The chemical problem at this site is that greasy and charged surfaces lie side by side. The target, a cold-shock domain (CSD) protein from Chondromyces, exposes aromatic and aliphatic side chains on its strands, bordered by loops bearing acids and a lysine. The binder, a 126-residue nanobody, has to meet both. All structures and outcomes here are computed predictions, and none comes from an assay.

Target: MATGTVFYFSKDKGMGVIKQDGDDAQVRVLAADIEEPETKHLITGQKVEFEVSAGAEALRALNVRVV

Starting nanobody: DVQLVESGGGLVQAGGSLRLSCAASGFTFSKNNMYWGRQAPGKGREWVSGITYGGGQAAYASSVKGRFTISRDNAKNTLYLQMNNLKPEDTALYYCVKEEITVDVVADDIITIFYWGQGTQVTVSS

Backbone model:
Amino acid sequence: MATGTVFYFSKDKGMGVIKQDGDDAQVRVLAADIEEPETKHLITGQKVEFEVSAGAEALRALNVRVV
Amino acid sequence: DVQLVESGGGLVQAGGSLRLSCAASGFTFSKNNMYWGRQAPGKGREWVSGITYGGGQAAYASSVKGRFTISRDNAKNTLYLQMNNLKPEDTALYYCVKEEITVDVVADDIITIFYWGQGTQVTVSS
Repeated sequence: MATGTVFYFSKDKGMGVIKQDGDDAQVRVLAADIEEPETKHLITGQKVEFEVSAGAEALRALNVRVV
Repeated sequence: DVQLVESGGGLVQAGGSLRLSCAASGFTFSKNNMYWGRQAPGKGREWVSGITYGGGQAAYASSVKGRFTISRDNAKNTLYLQMNNLKPEDTALYYCVKEEITVDVVADDIITIFYWGQGTQVTVSS
């Protein structure tokens, strides 16, 4: 379980970047991995909880929830 | 200039171990996610392992999970890969990889660039 703050999210491209708490590590997030029932986007400044995993190519945030 | 210099490769018998190192310079190492990749003879490049820049999260390809351990020493600007129980199919050129994520708010774009080192050869004999 990791926490962070949304740095940027492109609604049109369905992807964003989270800055992880503590060390500000940047982690990508995809709209499909957002666990909000109605909304598949994030807003800059939102606080989030997530899991980090390596996908096929790179680390990304999974199971992203706004807190 | 980003520089990634891998070392620690060599010839080893199956079941053996090697520890790879990557000396990084030209960027703030402690602010960058890092990865190991590899390329076996006649095949494309594949991801092996990744680690967040704080060192709190690490991930592994299924083929190496349980045998390889990624780590980093931010004070020494160095990335490591401990490879245990090596198999002939682990034979490859191993690369240190730096991720760079750039957000372009004006273009509404997120650009990810990966910098790859020159590689260090690992050869596992049966």

Numbering is sequential along each chain and follows no antibody scheme. Every mutation is in the binder, and each candidate is built on and compared with the running best, initially the starting nanobody.

Candidate 1 is p.Ile110Gly, in CDR3, where the isoleucine rests on target Tyr8, Met15, Gly16 and Val17. The predicted affinity shows a large decline from the running best. No reliable bound arrangement emerges, so new contacts cannot be read. Glycine probably leaves this nonpolar patch uncovered and loosens the loop.

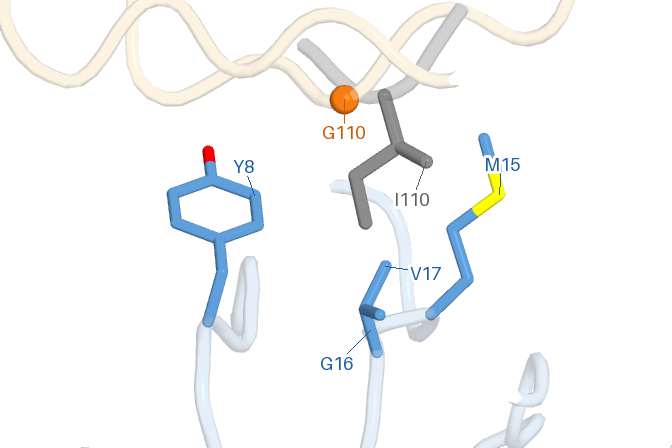
Position 110 in p.Ile110Gly beside target Tyr8, Met15, Gly16 and Val17, with the old side chain gray, the new one orange and target residues blue. Each close-up shows one of several predicted models, with close polar atoms joined by dashes; a bond that most other predictions lack is treated as absent in the text.

Candidate 2, p.Ile110Asn, replaces the same isoleucine with a polar residue of similar size. One would expect this variant to bind more weakly than the running best. Asn110 keeps target Tyr8 and Met15 but leaves Gly16 and Val17, while both it and binder Thr112 hydrogen-bond to target Arg28. The new bonds apparently do not repay the lost nonpolar cover.

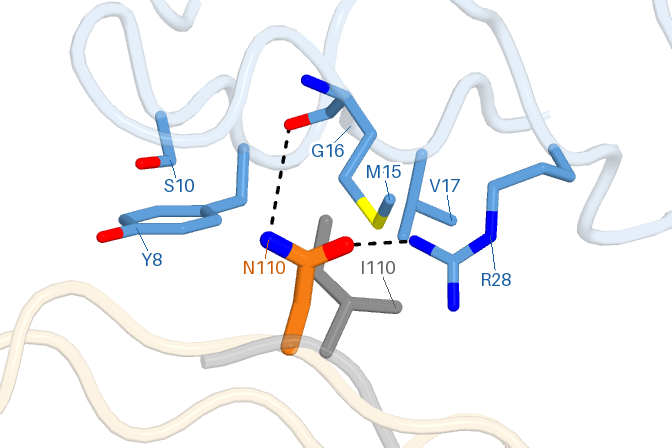
The p.Ile110Asn site with target Tyr8, Met15, Gly16, Val17 and Arg28.

Candidate 3 is p.Val105Thr, at a CDR3 valine lying against target Tyr8. Its computed binding is on par with that of the running best, which stays. Threonine keeps the contact, probably because it has nearly the same shape as valine.

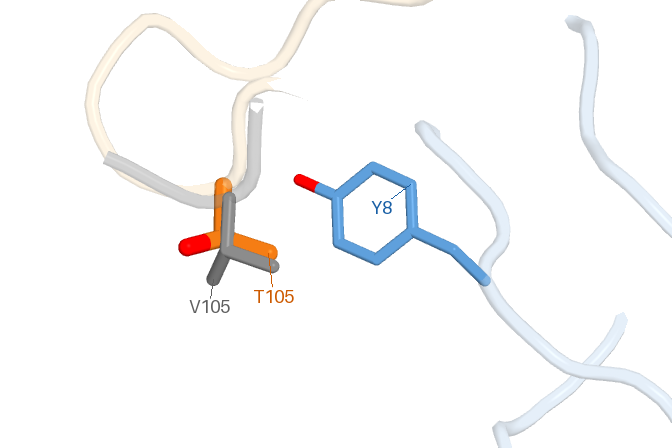
The p.Val105Thr site with target Tyr8.

Candidate 4, p.Ile101Phe, enlarges a CDR3 residue that touches target Gln26. My guess from the prediction is that it weakens binding. The ring reaches target Val17 and Arg28 as well, and other CDR3 residues gain contacts, while binder Tyr35 loses its hydrogen bond to the backbone of target Leu59. The ring may be bulky enough to shift the fit, though the contacts give no clear explanation.

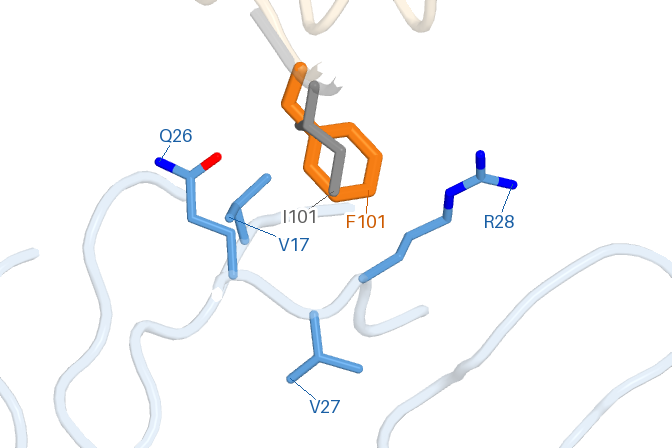
The p.Ile101Phe site with target Val17, Gln26, Val27 and Arg28.

Candidate 5 is p.Tyr53Arg, in CDR2. The tyrosine lies along target Asp23, Asp24 and Ala25 and hydrogen-bonds to their backbone. Here is what the mutation is predicted to do: it raises affinity, making this the running best. Arginine covers the same stretch but keeps the backbone bond only at Asp23, and binder Ala59 gains contact with target Ser53. No salt bridge appears, yet a positive charge plausibly suits this acidic loop.

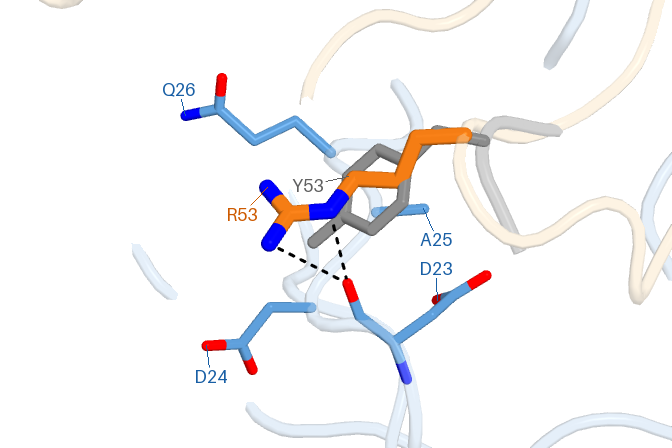
The p.Tyr53Arg site with target Asp23, Asp24, Ala25 and Gln26.

Candidate 6, p.Asp109Glu, lengthens a CDR3 acid that forms a salt bridge with target Lys13. What it does to modelled binding is essentially nothing, and it is not kept. The bridge survives, suggesting that the flexible lysine accommodates either length.

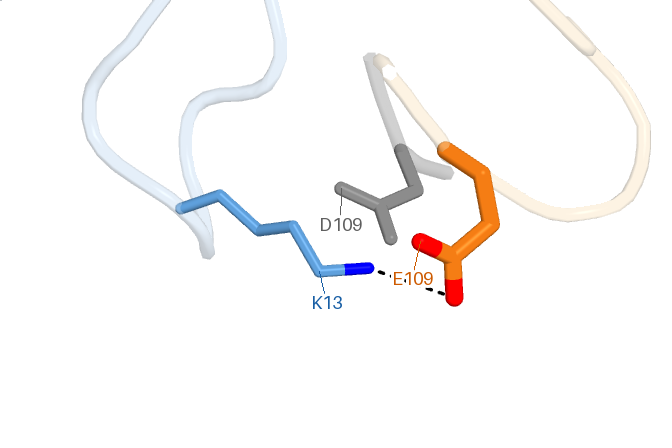
The p.Asp109Glu site with target Lys13.

Candidate 7 combines p.Gly50Leu and p.Asp108Ser. Gly50, in CDR2, only grazes target Leu59. Asp108, in CDR3, hydrogen-bonds to target Tyr8 and Ser10 and, through its backbone, to Lys13, although it sits near the like-charged Asp12. Predicted affinity falls far below that of the running best, and the complex has no trustworthy pose. Leucine may crowd the interface, or serine may break the aspartate's network; the pairing cannot tell these apart.

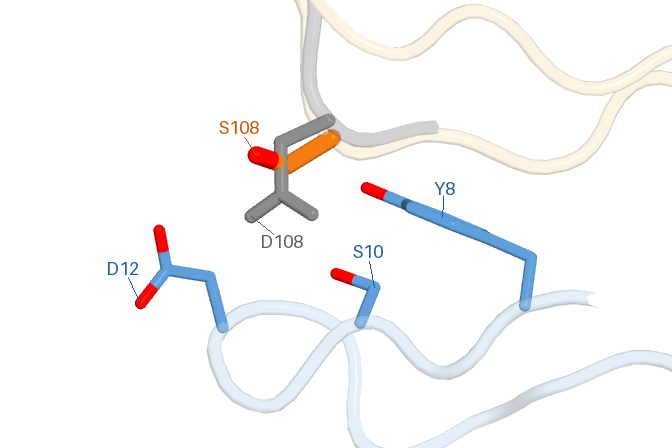
The p.Asp108Ser site with target Tyr8, Ser10 and Asp12.

Candidate 8 pairs p.Gly56Asn with p.Ile101Asn. Gly56, in CDR2, just brushes target Asp23, and Ile101 now lies against target Gln26 and Arg28. One would expect this variant to bind far more weakly than the running best. Asn56 adds no real contact, Asn101 retains only a faint one with Gln26, and binder Tyr35 loses its backbone bond to target Leu59. Lost packing at position 101 is a plausible cause, but neither mutation is isolated.

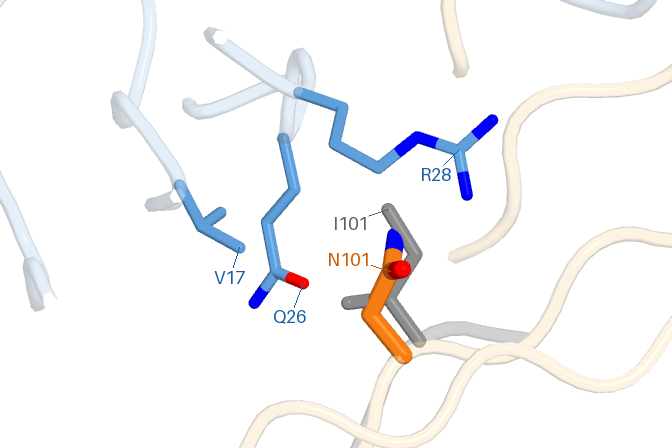
The p.Ile101Asn site with target Val17, Gln26 and Arg28.

Candidate 9 carries p.Gly56Leu and p.Val105Ile, changing the glycine near target Asp23 and the valine on target Tyr8. Its binding is assessed computationally as far stronger than that of the running best, and both mutations are carried forward. Leu56 settles against target Gly22 and Asp23, and neighboring binder Gln57 now touches and hydrogen-bonds to target Gln20. Ile105 stays on Tyr8. The new contacts cluster around the leucine, which suggests that it fills unused space, though the credit belongs to the pair.

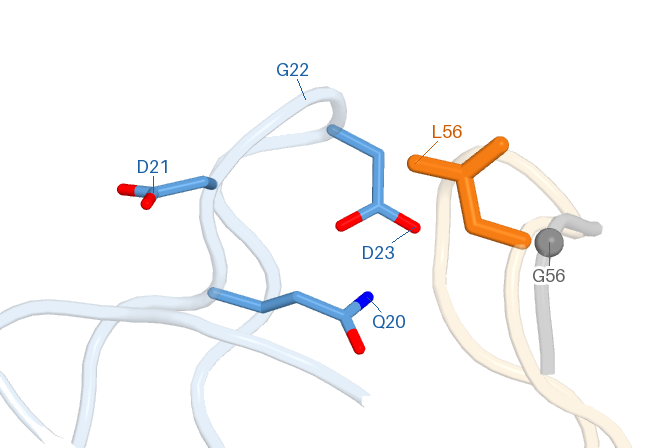
The p.Gly56Leu site with target Gln20, Asp21, Gly22 and Asp23.

Candidate 10, p.Leu56Glu, puts an acid in place of that leucine against target Gly22 and Asp23. Going by the model, my guess is that it weakens binding greatly. Glu56 touches Asp23 but not Gly22, and the bond from binder Gln57 to target Gln20 disappears. Position 56 matters on its own, probably because leucine's packing is lost and a carboxylate is repelled by the acidic loop.

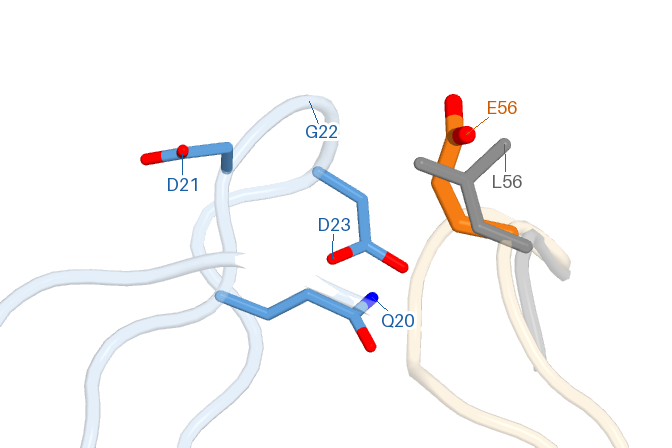
The p.Leu56Glu site with target Gln20, Asp21, Gly22 and Asp23.

Candidate 11 joins p.Gly54Ser to p.Ile110Met. The backbone of Gly54, in CDR2, hydrogen-bonds to target Asp23, and Ile110 covers the patch from target Tyr8 to Val17. Together the mutations lower predicted affinity sharply. Ser54 adds a side-chain bond to Asp23, and Met110 keeps the patch and reaches target Arg28. However, binder Thr52 and Gln57 lose their bonds to target Asp23 and Gln20, and binder Ile105 leaves target Tyr8. Serine may disturb the CDR2 turn, but this candidate alone cannot assign the loss.

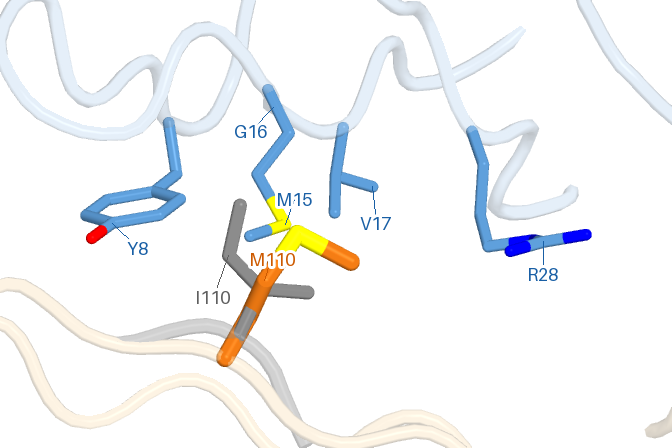
The p.Ile110Met site with target Tyr8, Met15, Gly16, Val17 and Arg28.

Candidate 12 is p.Thr102Ile, at a CDR3 position with no lasting contact with the target. Its effect on computed binding is essentially nil, so the running best stays. Isoleucine finds no partner either, which likely explains the indifference.

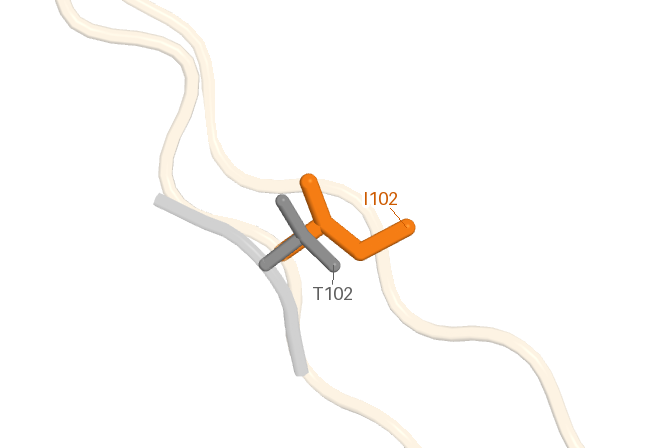
The p.Thr102Ile site, with no target residue close enough to be drawn.

Candidate 13 combines p.Arg53Tyr and p.Thr112Asn. Arg53 lies against target Asp23 and Ala25, bonding to the Asp23 backbone, while Thr112, in CDR3, skims target Arg28. The predicted affinity declines from the running best. Tyr53 spans Asp23 to Ala25 and hydrogen-bonds to target Gln26, and Asn112 leans on Arg28 as binder Ile101 loses it. This agrees with the earlier preference for arginine at position 53, although Asn112 may contribute.

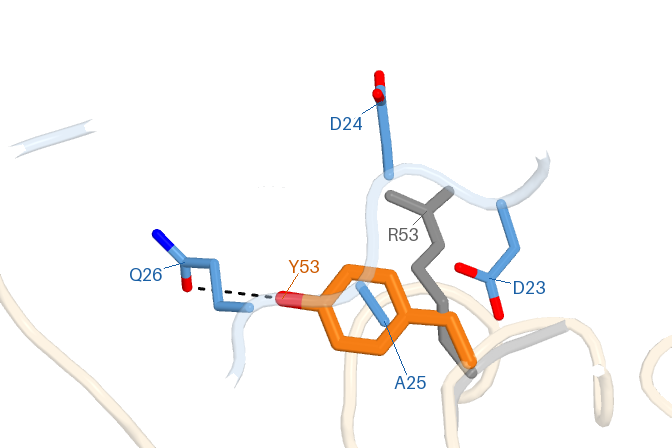
The p.Arg53Tyr site with target Asp23, Asp24, Ala25 and Gln26.

Candidate 14 carries p.Tyr35Ile and p.Ala107Glu. Tyr35, in CDR1, contacts target Ala58 and Leu59 and hydrogen-bonds to the Leu59 backbone; Ala107, in CDR3, is marginally in touch with target Lys13. One would expect this variant to bind more tightly, and it becomes the running best with both mutations. Ile35 keeps only Ala58, Glu107 still scarcely meets Lys13, and binder Ala59 gains target Val52. These contacts do not explain the gain. A smaller residue at 35 or longer-range attraction to the lysine could help, and the tyrosine's hydrogen bond appears dispensable.

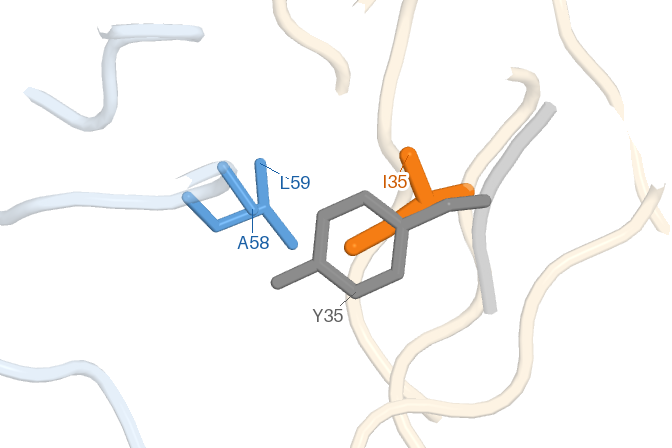
The p.Tyr35Ile site with target Ala58 and Leu59.

Candidate 15 pairs p.Ala59Lys with p.Ile110Arg. Ala59, in CDR2, sits against target Val52, Ser53 and Ala54, and Ile110 occupies its nonpolar patch. Modelled binding is far weaker than that of the running best, with no dependable placement on the target. Both mutations force long, charged side chains into close packing, and either could be responsible.

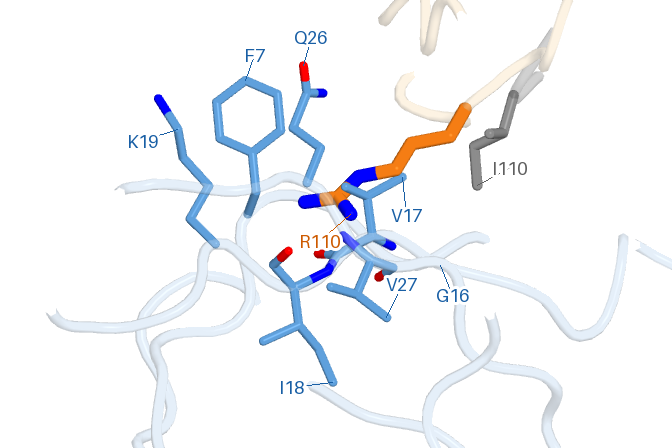
The p.Ile110Arg variant laid onto the earlier design's pose, with target Phe7, Gly16, Val17, Ile18, Lys19, Gln26 and Val27.

Candidate 16 combines p.Val103Ile and p.Asp109Glu in CDR3. Val103 nestles against target Phe7, Tyr8 and Val17, and Asp109 pairs with target Lys13. My guess from the prediction is that binding is unchanged, and neither mutation is kept. Both replacements retain the same partners, presumably because they preserve the chemistry.

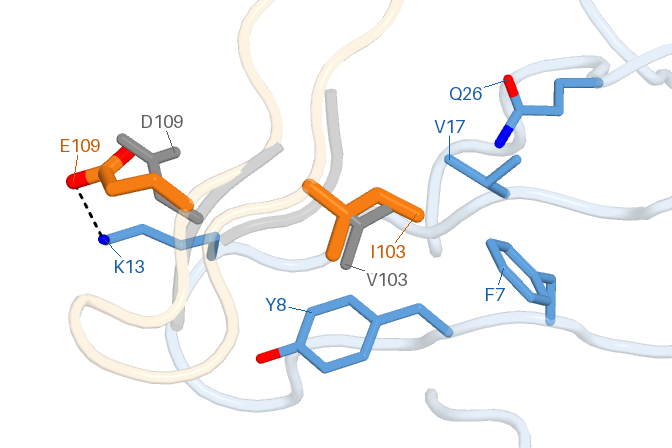
The p.Val103Ile and p.Asp109Glu sites with target Phe7, Tyr8, Lys13, Val17 and Gln26.

Candidate 17 carries p.Ile110Met and p.Phe114Tyr, changing the isoleucine over target Tyr8, Met15, Gly16 and Val17 and a CDR3 ring against target Ala58. The pair keeps predicted affinity about level, and the running best stays. Met110 again covers the patch and reaches target Arg28, while Tyr114 holds Ala58. Binder Asp108 and Asp109 gain backbone bonds to target Tyr8 as binder Ile105 leaves it. Methionine thus looks tolerable, which points toward p.Gly54Ser as the liability in candidate 11.

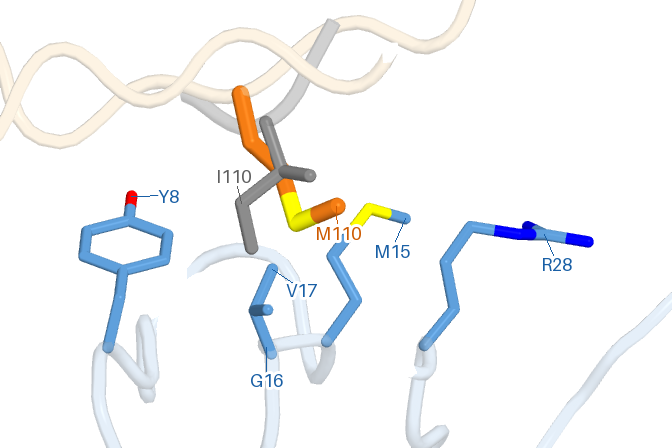
The p.Ile110Met site with target Tyr8, Met15, Gly16, Val17 and Arg28.

Candidate 18 pairs p.Asn33Thr with p.Ile110Met, the latter at the same nonpolar patch. Asn33, in CDR1, hydrogen-bonds to the backbone of target Gln26 and touches target Leu59. What this variant does to computed binding is reduce it greatly, and no credible pose results. Since methionine is tolerated in candidate 17, suspicion falls on Thr33, whose shorter, branched side chain may miss the backbone bond.

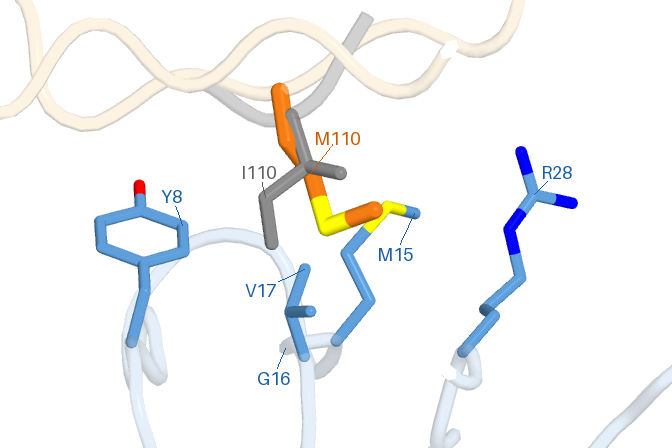
The p.Ile110Met site with target Tyr8, Met15, Gly16, Val17 and Arg28.

Candidate 19 combines p.Ile101Ala and p.Ile110Ser, shrinking the isoleucine against target Gln26 and Arg28 and the one on the nonpolar patch. Predicted affinity drops far below that of the running best. Ala101 keeps only Gln26. Ser110 hydrogen-bonds to Arg28 and keeps target Tyr8, but gives up Met15, Gly16 and Val17, and contacts shift as far away as binder Trp47 and Gln57. The two effects cannot be separated, but polar bonds again seem a poor trade for nonpolar packing.

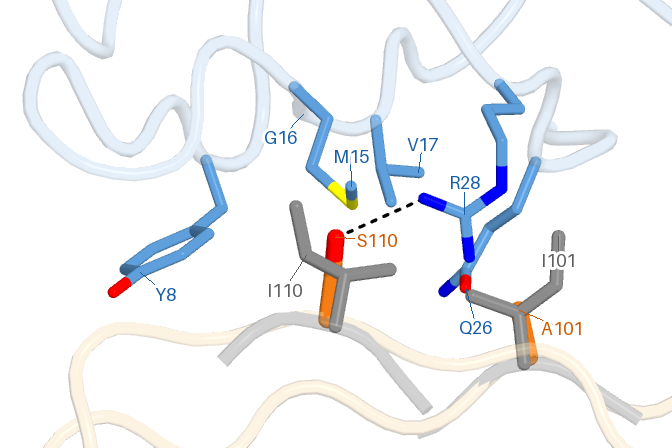
The p.Ile110Ser and p.Ile101Ala sites with target Tyr8, Met15, Gly16, Val17, Gln26 and Arg28.

The best design overall is candidate 14, which carries p.Tyr35Ile, p.Tyr53Arg, p.Gly56Leu, p.Val105Ile and p.Ala107Glu. It is predicted to bind far more strongly than the starting nanobody, with a confidently modelled interface.

Final nanobody: DVQLVESGGGLVQAGGSLRLSCAASGFTFSKNNMIWGRQAPGKGREWVSGITRGGLQAAYASSVKGRFTISRDNAKNTLYLQMNNLKPEDTALYYCVKEEITVDIVEDDIITIFYWGQGTQVTVSS

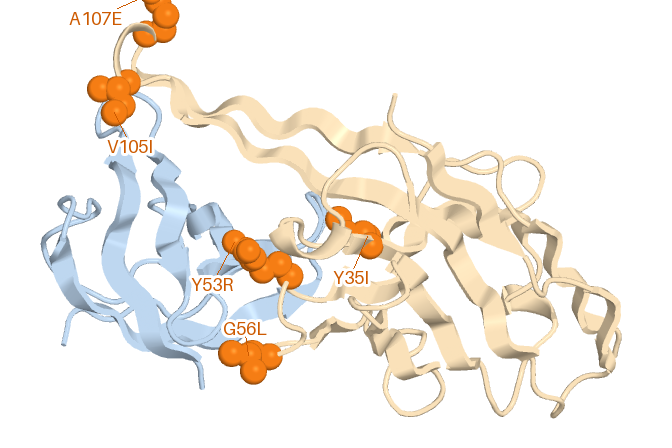
The whole final complex, with the target pale blue, the binder pale orange and the side chains that differ from the start as orange spheres.

The predictions favor a binder that covers the target's exposed strands with aliphatic side chains. Binder position 110 needs nonpolar bulk over target Tyr8, Met15, Gly16 and Val17: isoleucine serves and methionine appears acceptable, while glycine and asparagine fare worse, as do pairs containing serine or arginine. Position 103 takes valine or isoleucine, and position 101 does best with isoleucine among the residues tried.

At the target's acidic loop around Asp23, the predictions favor arginine at binder position 53 and leucine at 56, where an acid should be avoided. Near target Lys13, either acid serves at binder position 109, and binder Glu99 forms a salt bridge with target Arg28 but is never varied. Binder Asn33, Gly54 and Asp108 supply hydrogen bonds and, with the small Gly50 and Ala59, are prudent to keep, although the evidence for each comes from paired mutations. Ile35 and Glu107 are likewise supported only together. Above all, the predictions discourage giving up close nonpolar packing for an extra hydrogen bond.